Researcher: The target is a DUF5825 family protein from Nonomuraea, possibly a single domain of it. Its sequence is: MTLTPDKADRADHADDLVGALGERPEDTLSFVRRLRDHLAEGVVPAWSHELPASLNWEMVCHLPPPSGTGDDADRWRRRFRIGLCYYRQGPGFIQVKDLREEPVTLLLDDPSVVDVFVRCLEPTSLRLLSADEAAAAEALLNERLLLRLGDFVVTLPYRMKRWPIPAYAV

The starting design is a 63-residue minibinder: RFKFKMTPEQEKVYILLMDKVEERAKERLEKGEDTDSEEVIEEAHEELGGPKTWKDLVEYPKQ

Predicted starting complex, target first:
Amino acid sequence: MTLTPDKADRADHADDLVGALGERPEDTLSFVRRLRDHLAEGVVPAWSHELPASLNWEMVCHLPPPSGTGDDADRWRRRFRIGLCYYRQGPGFIQVKDLREEPVTLLLDDPSVVDVFVRCLEPTSLRLLSADEAAAAEALLNERLLLRLGDFVVTLPYRMKRWPIPAYAV
Amino acid sequence: RFKFKMTPEQEKVYILLMDKVEERAKERLEKGEDTDSEEVIEEAHEELGGPKTWKDLVEYPKQ
């Protein structure tokens, strides 16, 4: 067992969206988290696998699109730009800018909402939430700030780590 | 029931905060310093005399 280059290569490409998004919800959400976190670091990763039918591209159009072909991939690529859906954290609040559909600025300042938003930055099972946490998660789902697949959720806005130069912040 | 849209009073406070944030971020850029968003927001909030937490803030103290 001194060499496993094929498995490592297939794992890198197989961890792109196709297999994970179509099979297990938590694997799909983990990939979405990876796209979100790369974008938070200013990196737009390339990936080229087919879009899974279970992923609604409109919910994630703020994240780096695939390089493949197909109507959803083409629409996602046309829609995607930096700054479509991001958050900043301040003292006791999270501010969200969401331009995926109707432009909206949201201020999250209820402690349970802030805690659930942050907790779900890692894919989180809804079964592990208390009643109060579930109510906060439902509110975030209604605002399209969480992506739900099966029993799992992940927080969608990416972290805007730096105050950008105004010309491309929005 | 959670409300995520700002009231008019919260919007006034938020605009003042963002104006100060922009000022501090511009100064950091001119000095070649990092403009970490959470640090700049915290500095601006403290400079305006804000409380530890945003909830229920309707105005900054008069300077």
């Amino acid at each position: 067992m001194t060499l496993t280059p094929d498995k490592a290569d297939r794992a890198d490409h197989a961890d792109d969206l196709v297999g994970a998004l179509g099979e297990r919800p938590e694997d799909t959400l983990s990939f979405v988290r990876r796209l979100r976190d790369h974008l938070a670091e200013g990196v737009v990763p390339a990936w080229s696998h087919e879009l899974p039918a279970s992923l609604n591209w409109e919910m994630v159009c703020h994240l780096p699109p695939p390089s493949g072909t197909g109507d959803d991939a083409d629409r996602w690529r046309r829609r995607f730009r930096i700054g479509l859906c991001y958050y900043r954290q301040g003292p006791g609040f999270i501010q969200v800018k969401d331009l995926r559909e109707e432009p909206v600025t949201l201020l999250l300042d209820d402690p349970s909402v802030v805690d659930v938003f942050v907790r779900c930055l890692e894919p989180t099972s809804l079964r592990l939430l208390s009643a109060d946490e579930a109510a906060a998660a439902e509110a975030l789902l209604n605002e399209r700030l969480l992506l739900r697949l099966g029993d799992f959720v992940v927080t969608l806005p990416y972290r805007m780590k730096r105050w950008p130069i105004p010309a491309y912040a929005v | 029931r959670f409300k995520f849209k700002m009231t008019p009073e919260q919007e006034k406070v938020y605009i003042l905060l963002m104006d100060k944030v922009e000022e501090r971020a511009k100064e950091r850029l001119e000095k070649g310093e990092d403009t970490d968003s959470e640090e700049v927001i915290e500095e601006a909030h403290e400079e305006l005399g804000g409380p530890k937490t945003w909830k229920d803030l309707v105005e900054y103290p008069k300077q």

How does it sit?

Modeller: Both the structures and the changes in binding are computer predictions, with nothing measured in the lab. The binder's opening loop lays Phe2 and Phe4 on a largely nonpolar target patch around Val113 and Ala139, and pairs its backbone with the target's Leu107 strand. Its two helices gather around the target's Trp163, while its Leu17 and Trp54 meet the target's Phe93. Any residue I mention above position 63 is the target's.

Researcher: What happens in the first round, with F2V and S37D?

Modeller: Predicted affinity falls sharply, and no reliable pose emerges. In the starting design, Phe2 covers the target's Val113, Ala135, Ala136 and Ala139, while Ser37 hydrogen-bonds to the backbone of Met160 and Lys161. Valine may cover too little, or aspartate's charge may be awkward against that backbone. The start remains the running best.

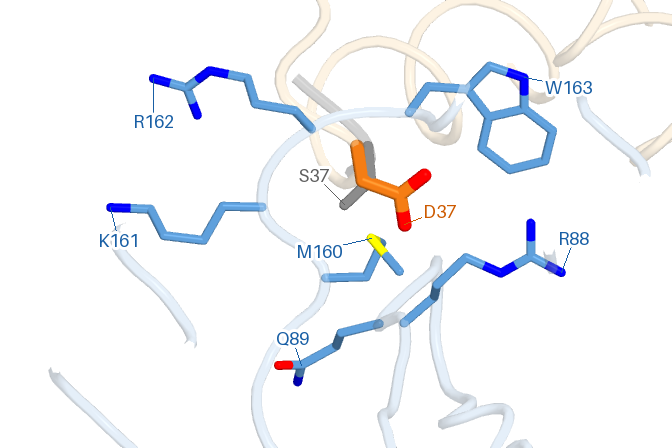
S37D near target Arg88, Met160, Lys161 and Trp163, with the old side chain gray, the new one orange and target residues blue. Here and below, any dashes link polar atoms that lie close in one sampled model; the description keeps to bonds found in a majority of the models.

Researcher: And F4Q with M18F?

Modeller: That design is far less likely to bind, by the model, and its placement is uncertain. Phe4 normally rests against the target's Leu106, Leu108 and Val113, which probably suit polar glutamine poorly. On helix 1, a rigid ring might also fit worse than Met18 against Trp163. Neither edit is kept.

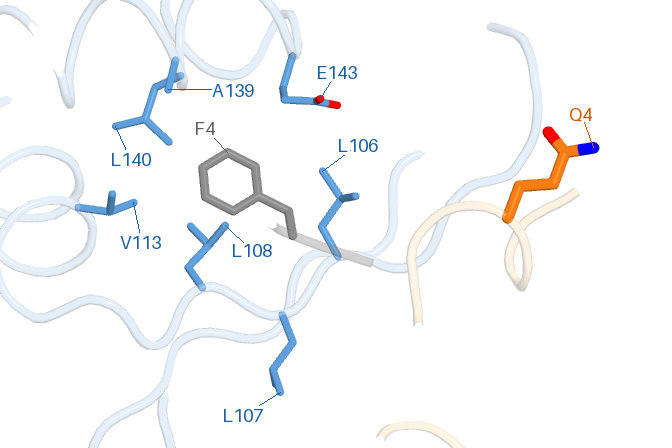
F4Q, laid onto the earlier pose, with target Leu106, Leu108, Val113 and Ala139.

Researcher: What about V21K and D34R?

Modeller: Predicted affinity drops steeply, leaving no trustworthy pose. Lysine puts a long, charged chain where Val21 meets the target's Trp163, and arginine replaces the loop's Asp34, which forms a salt bridge with Arg162. The pair is dropped without showing which matters more.

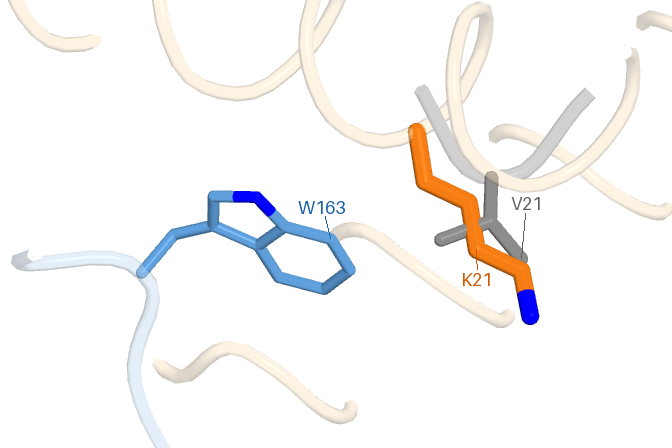
V21K beside target Trp163.

Researcher: How do F4L and Y14E fare?

Modeller: The model makes this variant less likely to bind and cannot place it with confidence. Leucine offers the target's patch less surface than Phe4. Glutamate replaces Tyr14, which touches and hydrogen-bonds to the target's Gln95, and may bring charge too near nonpolar neighbours. The start still stands.

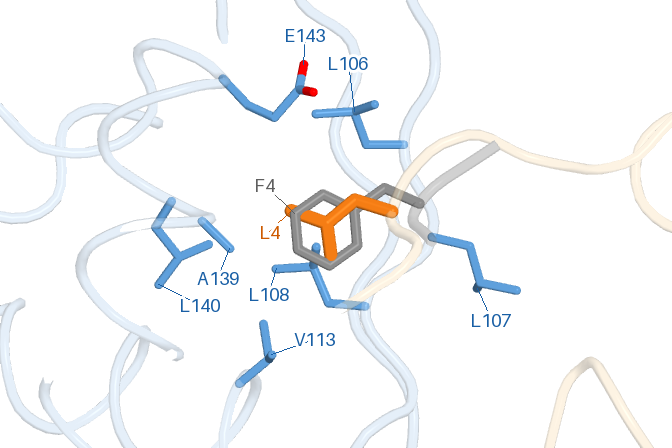
F4L among target Leu106, Leu108, Val113 and Ala139.

Researcher: What do L17K and E22R do?

Modeller: They bring a large fall in predicted affinity, with no dependable pose, and are discarded. Leu17 lies against the target's Phe93, whereas Glu22 only grazes Trp163 and Pro166. I suspect the charge at 17, though the edits aren't separated.

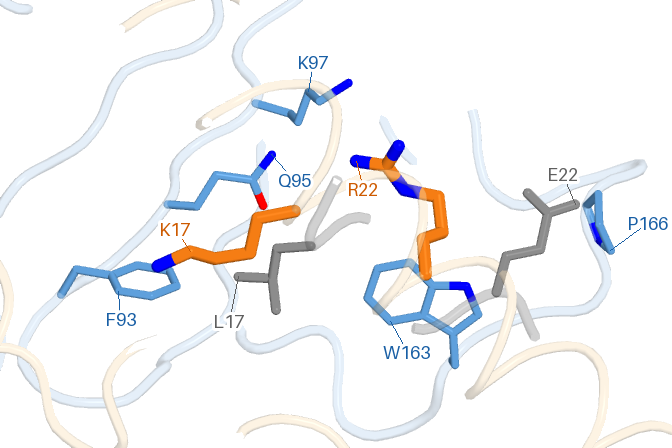
E22R and L17K, laid onto the earlier pose, with target Phe93, Trp163 and Pro166.

Researcher: And S37T alone?

Modeller: Predicted affinity rises, making this the running best. Threonine, on helix 2, keeps serine's hydrogen bonds to the target backbone at Met160 and Lys161, and adds bonds at Arg162 and Trp163. Its methyl group may steady the hydroxyl against that loop. Elsewhere, the binder's Tyr14 gains a hydrogen bond to Arg88, while Ile41 loses touch with that arginine.

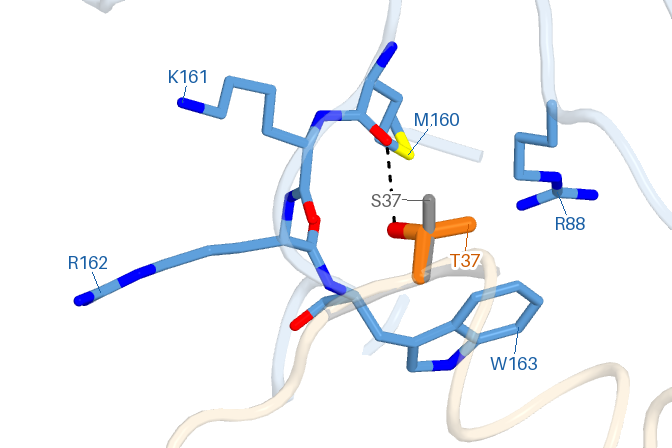
S37T with target Arg88 and the loop from Met160 to Trp163.

Researcher: With Thr37 in place, what does I41V do?

Modeller: Binding becomes much less likely, by the model, and the pose is unresolved. Ile41 reaches from helix 2 to the target's Phe93 and Trp163. Valine is just one carbon shorter, so the fit between those rings appears to need the full reach. Isoleucine stays.

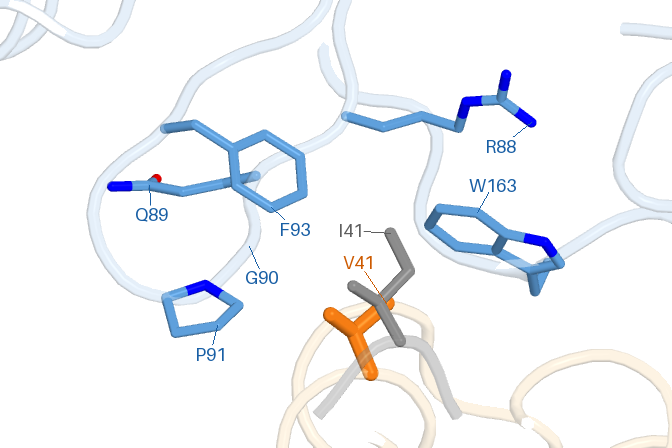
I41V with target Arg88, Phe93 and Trp163.

Researcher: What comes of F2H and T35I?

Modeller: Predicted affinity falls, so neither is kept. Histidine leaves Phe2's site for the target's Val104, Leu106 and Glu143, hydrogen-bonding to the glutamate. Ile35 touches Trp163 but lacks the backbone hydrogen bond that Thr35 makes there. The new contacts apparently don't repay those losses.

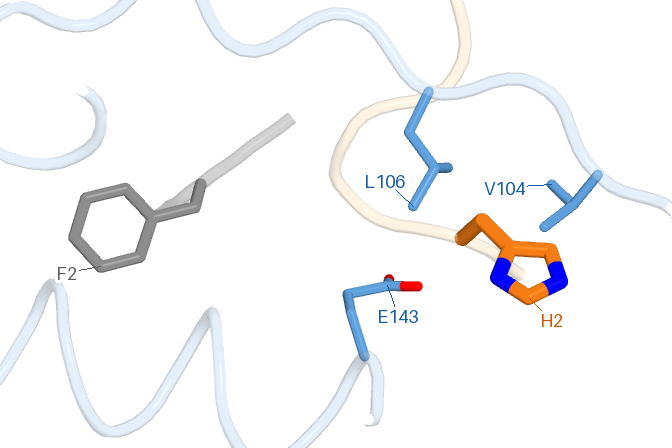
F2H, with the old binder laid onto the new pose, near target Val104, Leu106 and Glu143.

Researcher: And F2W?

Modeller: It is less likely to bind than the running best, by the model. Tryptophan touches the same target residues as Phe2 and adds a hydrogen bond to Asp110, although the binder's Thr37 loses contact with Arg88. These contacts don't clearly explain the decline. Phenylalanine stays.

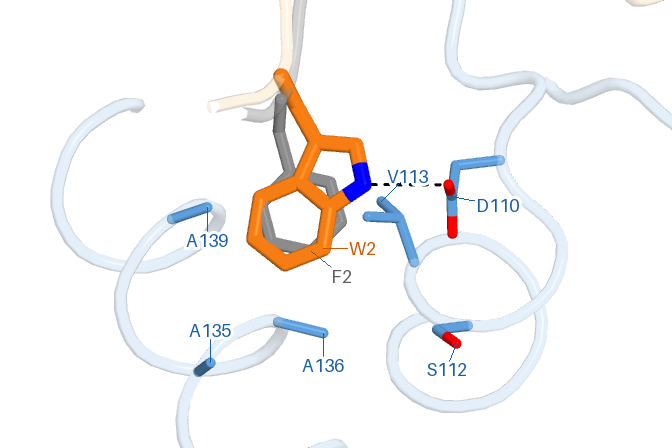
F2W with target Asp110, Val113, Ala135, Ala136 and Ala139.

Researcher: How does W54V turn out?

Modeller: Predicted affinity falls a long way. From the binder's tail loop, Trp54 spans the target's Phe93, Leu107 and Asp109, whereas valine merely brushes Pro91. The bond from Tyr14 to Arg88 also goes. A small side chain seems unable to bridge that surface, so tryptophan is retained.

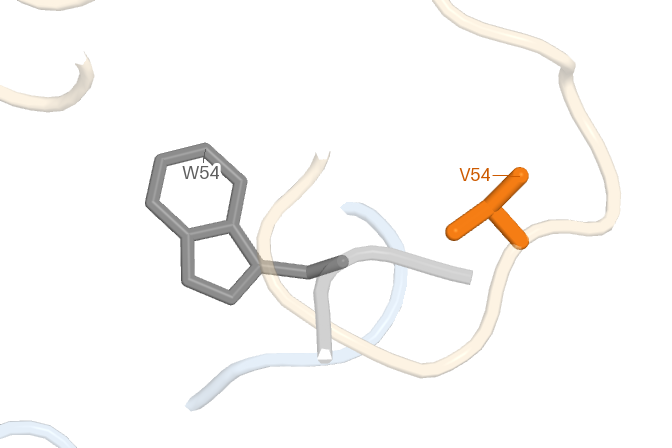
W54V, with the old binder laid onto the new pose and no target residue close enough to draw.

Researcher: What about A25T with K26Q?

Modeller: The model finds them less likely to bind. On helix 1, Ala25 and Lys26 both touch the target's Ile165. Threonine keeps only the contact with Trp163, and glutamine hardly reaches Ile165. The binder's Thr37 also trades hydrogen bonds to Lys161 and Trp163 for packing contacts, suggesting a shifted fit. The running best is unchanged.

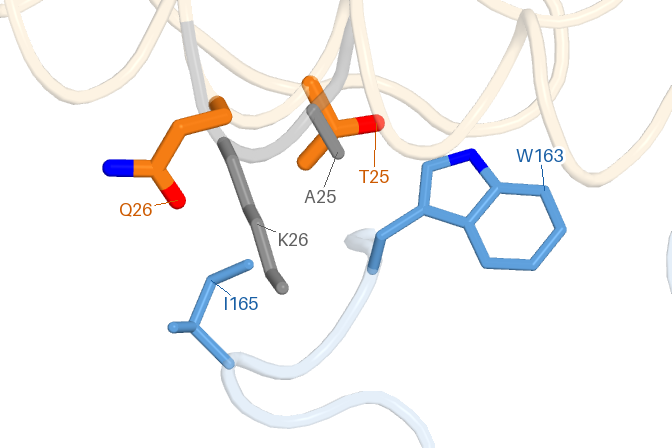
A25T and K26Q with target Trp163 and Ile165.

Researcher: And F2Q with F4E?

Modeller: Predicted affinity plunges, and no convincing pose remains. Both rings over the target's Val113 and Ala139 give way to polar groups, and glutamate may also be repelled by Glu143. Both phenylalanines stay.

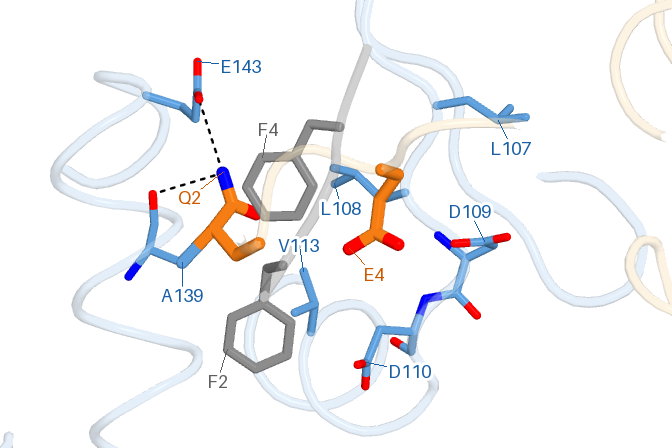
F4E and F2Q with target Leu108, Asp110, Val113, Ala139 and Glu143.

Researcher: What happens with Y14M and V21A?

Modeller: This design is far more likely to bind, by the model, and becomes the running best. Met14 gives up tyrosine's hydrogen bonds to the target's Arg88 and Gln95 and settles against Phe93. Ala21 still touches Trp163. The binder's Met18, Gln10 and Met6 gain contacts with Phe93, Leu107 and Thr105 respectively, while Thr37 loses one hydrogen bond to Lys161. Smaller side chains may let helix 1 sit more snugly, but neither edit can claim the credit alone.

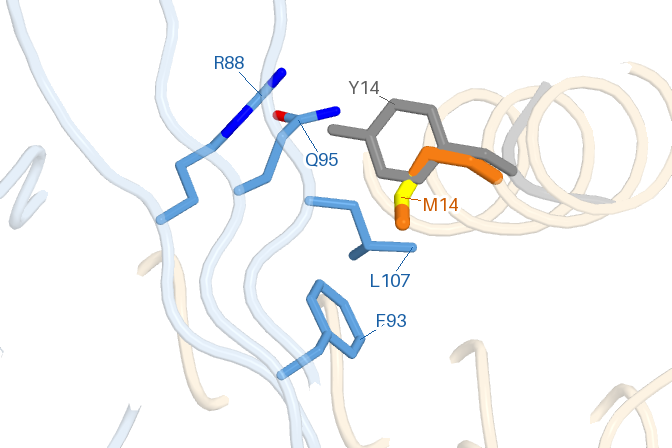
Y14M with target Arg88, Phe93, Gln95 and Leu107.

Researcher: From there, what do L17W and A21F do?

Modeller: They send predicted affinity far down, and the binder has no reliable placement. Leu17 and Ala21 already touch the target's Phe93 and Trp163, so bulky rings probably crowd that face of the helix. Both edits are dropped.

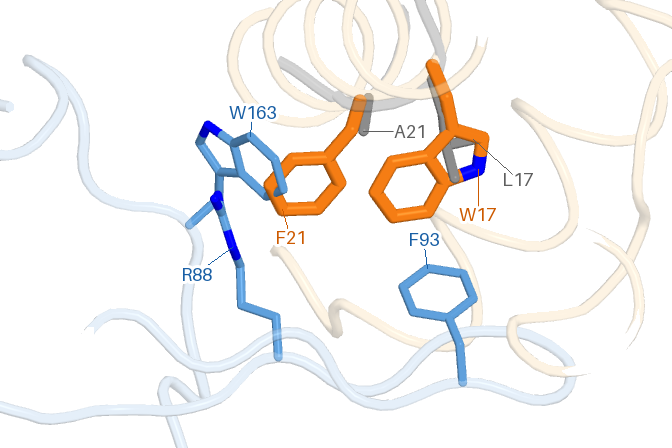
A21F and L17W, laid onto the earlier pose, with target Arg88, Phe93 and Trp163.

Researcher: And F4L with H45M?

Modeller: Predicted affinity is about level, so the running best stands. Leu4 keeps the backbone bond to the target's Leu107 and touches Leu108 and Glu143, though it covers less of the patch. Met45 meets Pro91 as histidine does. Leucine is tolerated here, which hints at Y14E as the earlier problem, although the surrounding design differs.

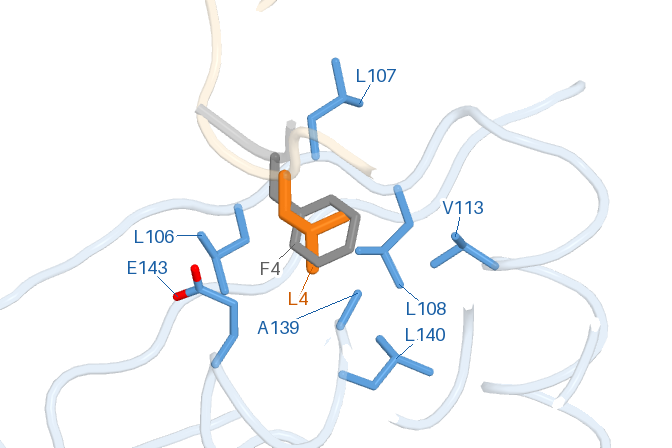
F4L with target Leu106, Leu107, Leu108 and Glu143.

Researcher: What does D34K do?

Modeller: The design is about as likely to bind as before, by the model, and the edit isn't kept. The salt bridge to the target's Arg162 disappears, and lysine lies against that arginine despite their like charges. The bridge seems to contribute little, perhaps making V21K the likelier culprit in its earlier pairing with D34R.

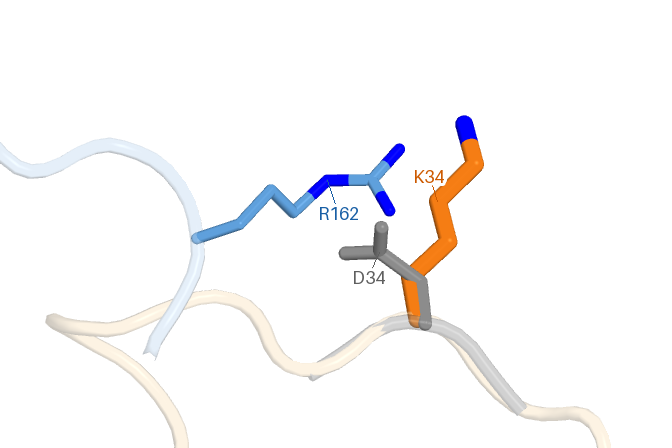
D34K beside target Arg162.

Researcher: Which design is best overall?

Modeller: The one carrying S37T, Y14M and V21A. It has a confidently modelled interface and far higher predicted affinity than the start: RFKFKMTPEQEKVMILLMDKAEERAKERLEKGEDTDTEEVIEEAHEELGGPKTWKDLVEYPKQ

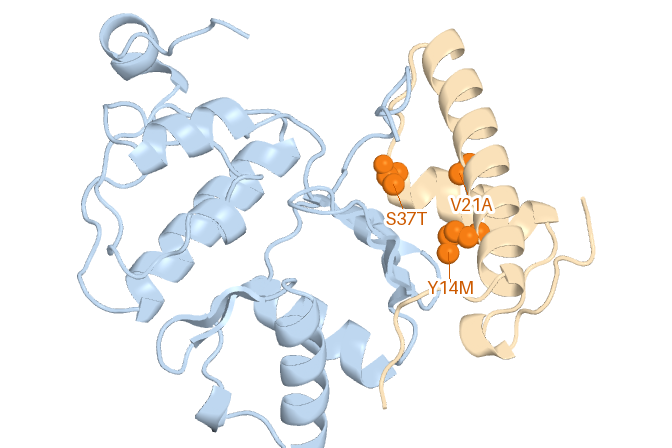
The whole final complex, with the target pale blue, the binder pale orange and side chains that differ from the start as orange spheres.

Researcher: So what does this target want from a binder?

Modeller: The predictions favor nonpolar side chains of the right size. Over the target's Val113 and Ala139, that means phenylalanine at binder position 2 and phenylalanine, or possibly leucine, at 4. Around the target's Phe93 and Trp163, they favor Met14 together with Ala21, alongside Leu17 and Met18, with the full reach of Ile41 and the broad ring of Trp54. Thr37 supplies a small hydroxyl-bearing side chain for the target backbone from Met160 to Trp163, while the charge at 34 seems to matter little.

They disfavor shrinking 41 or 54 to valine and enlarging 2 to tryptophan. Judging from paired edits, it also looks best to avoid polar groups at 2 and 4, charges at 14, 17 and 21, and bulky rings at 17 and 21.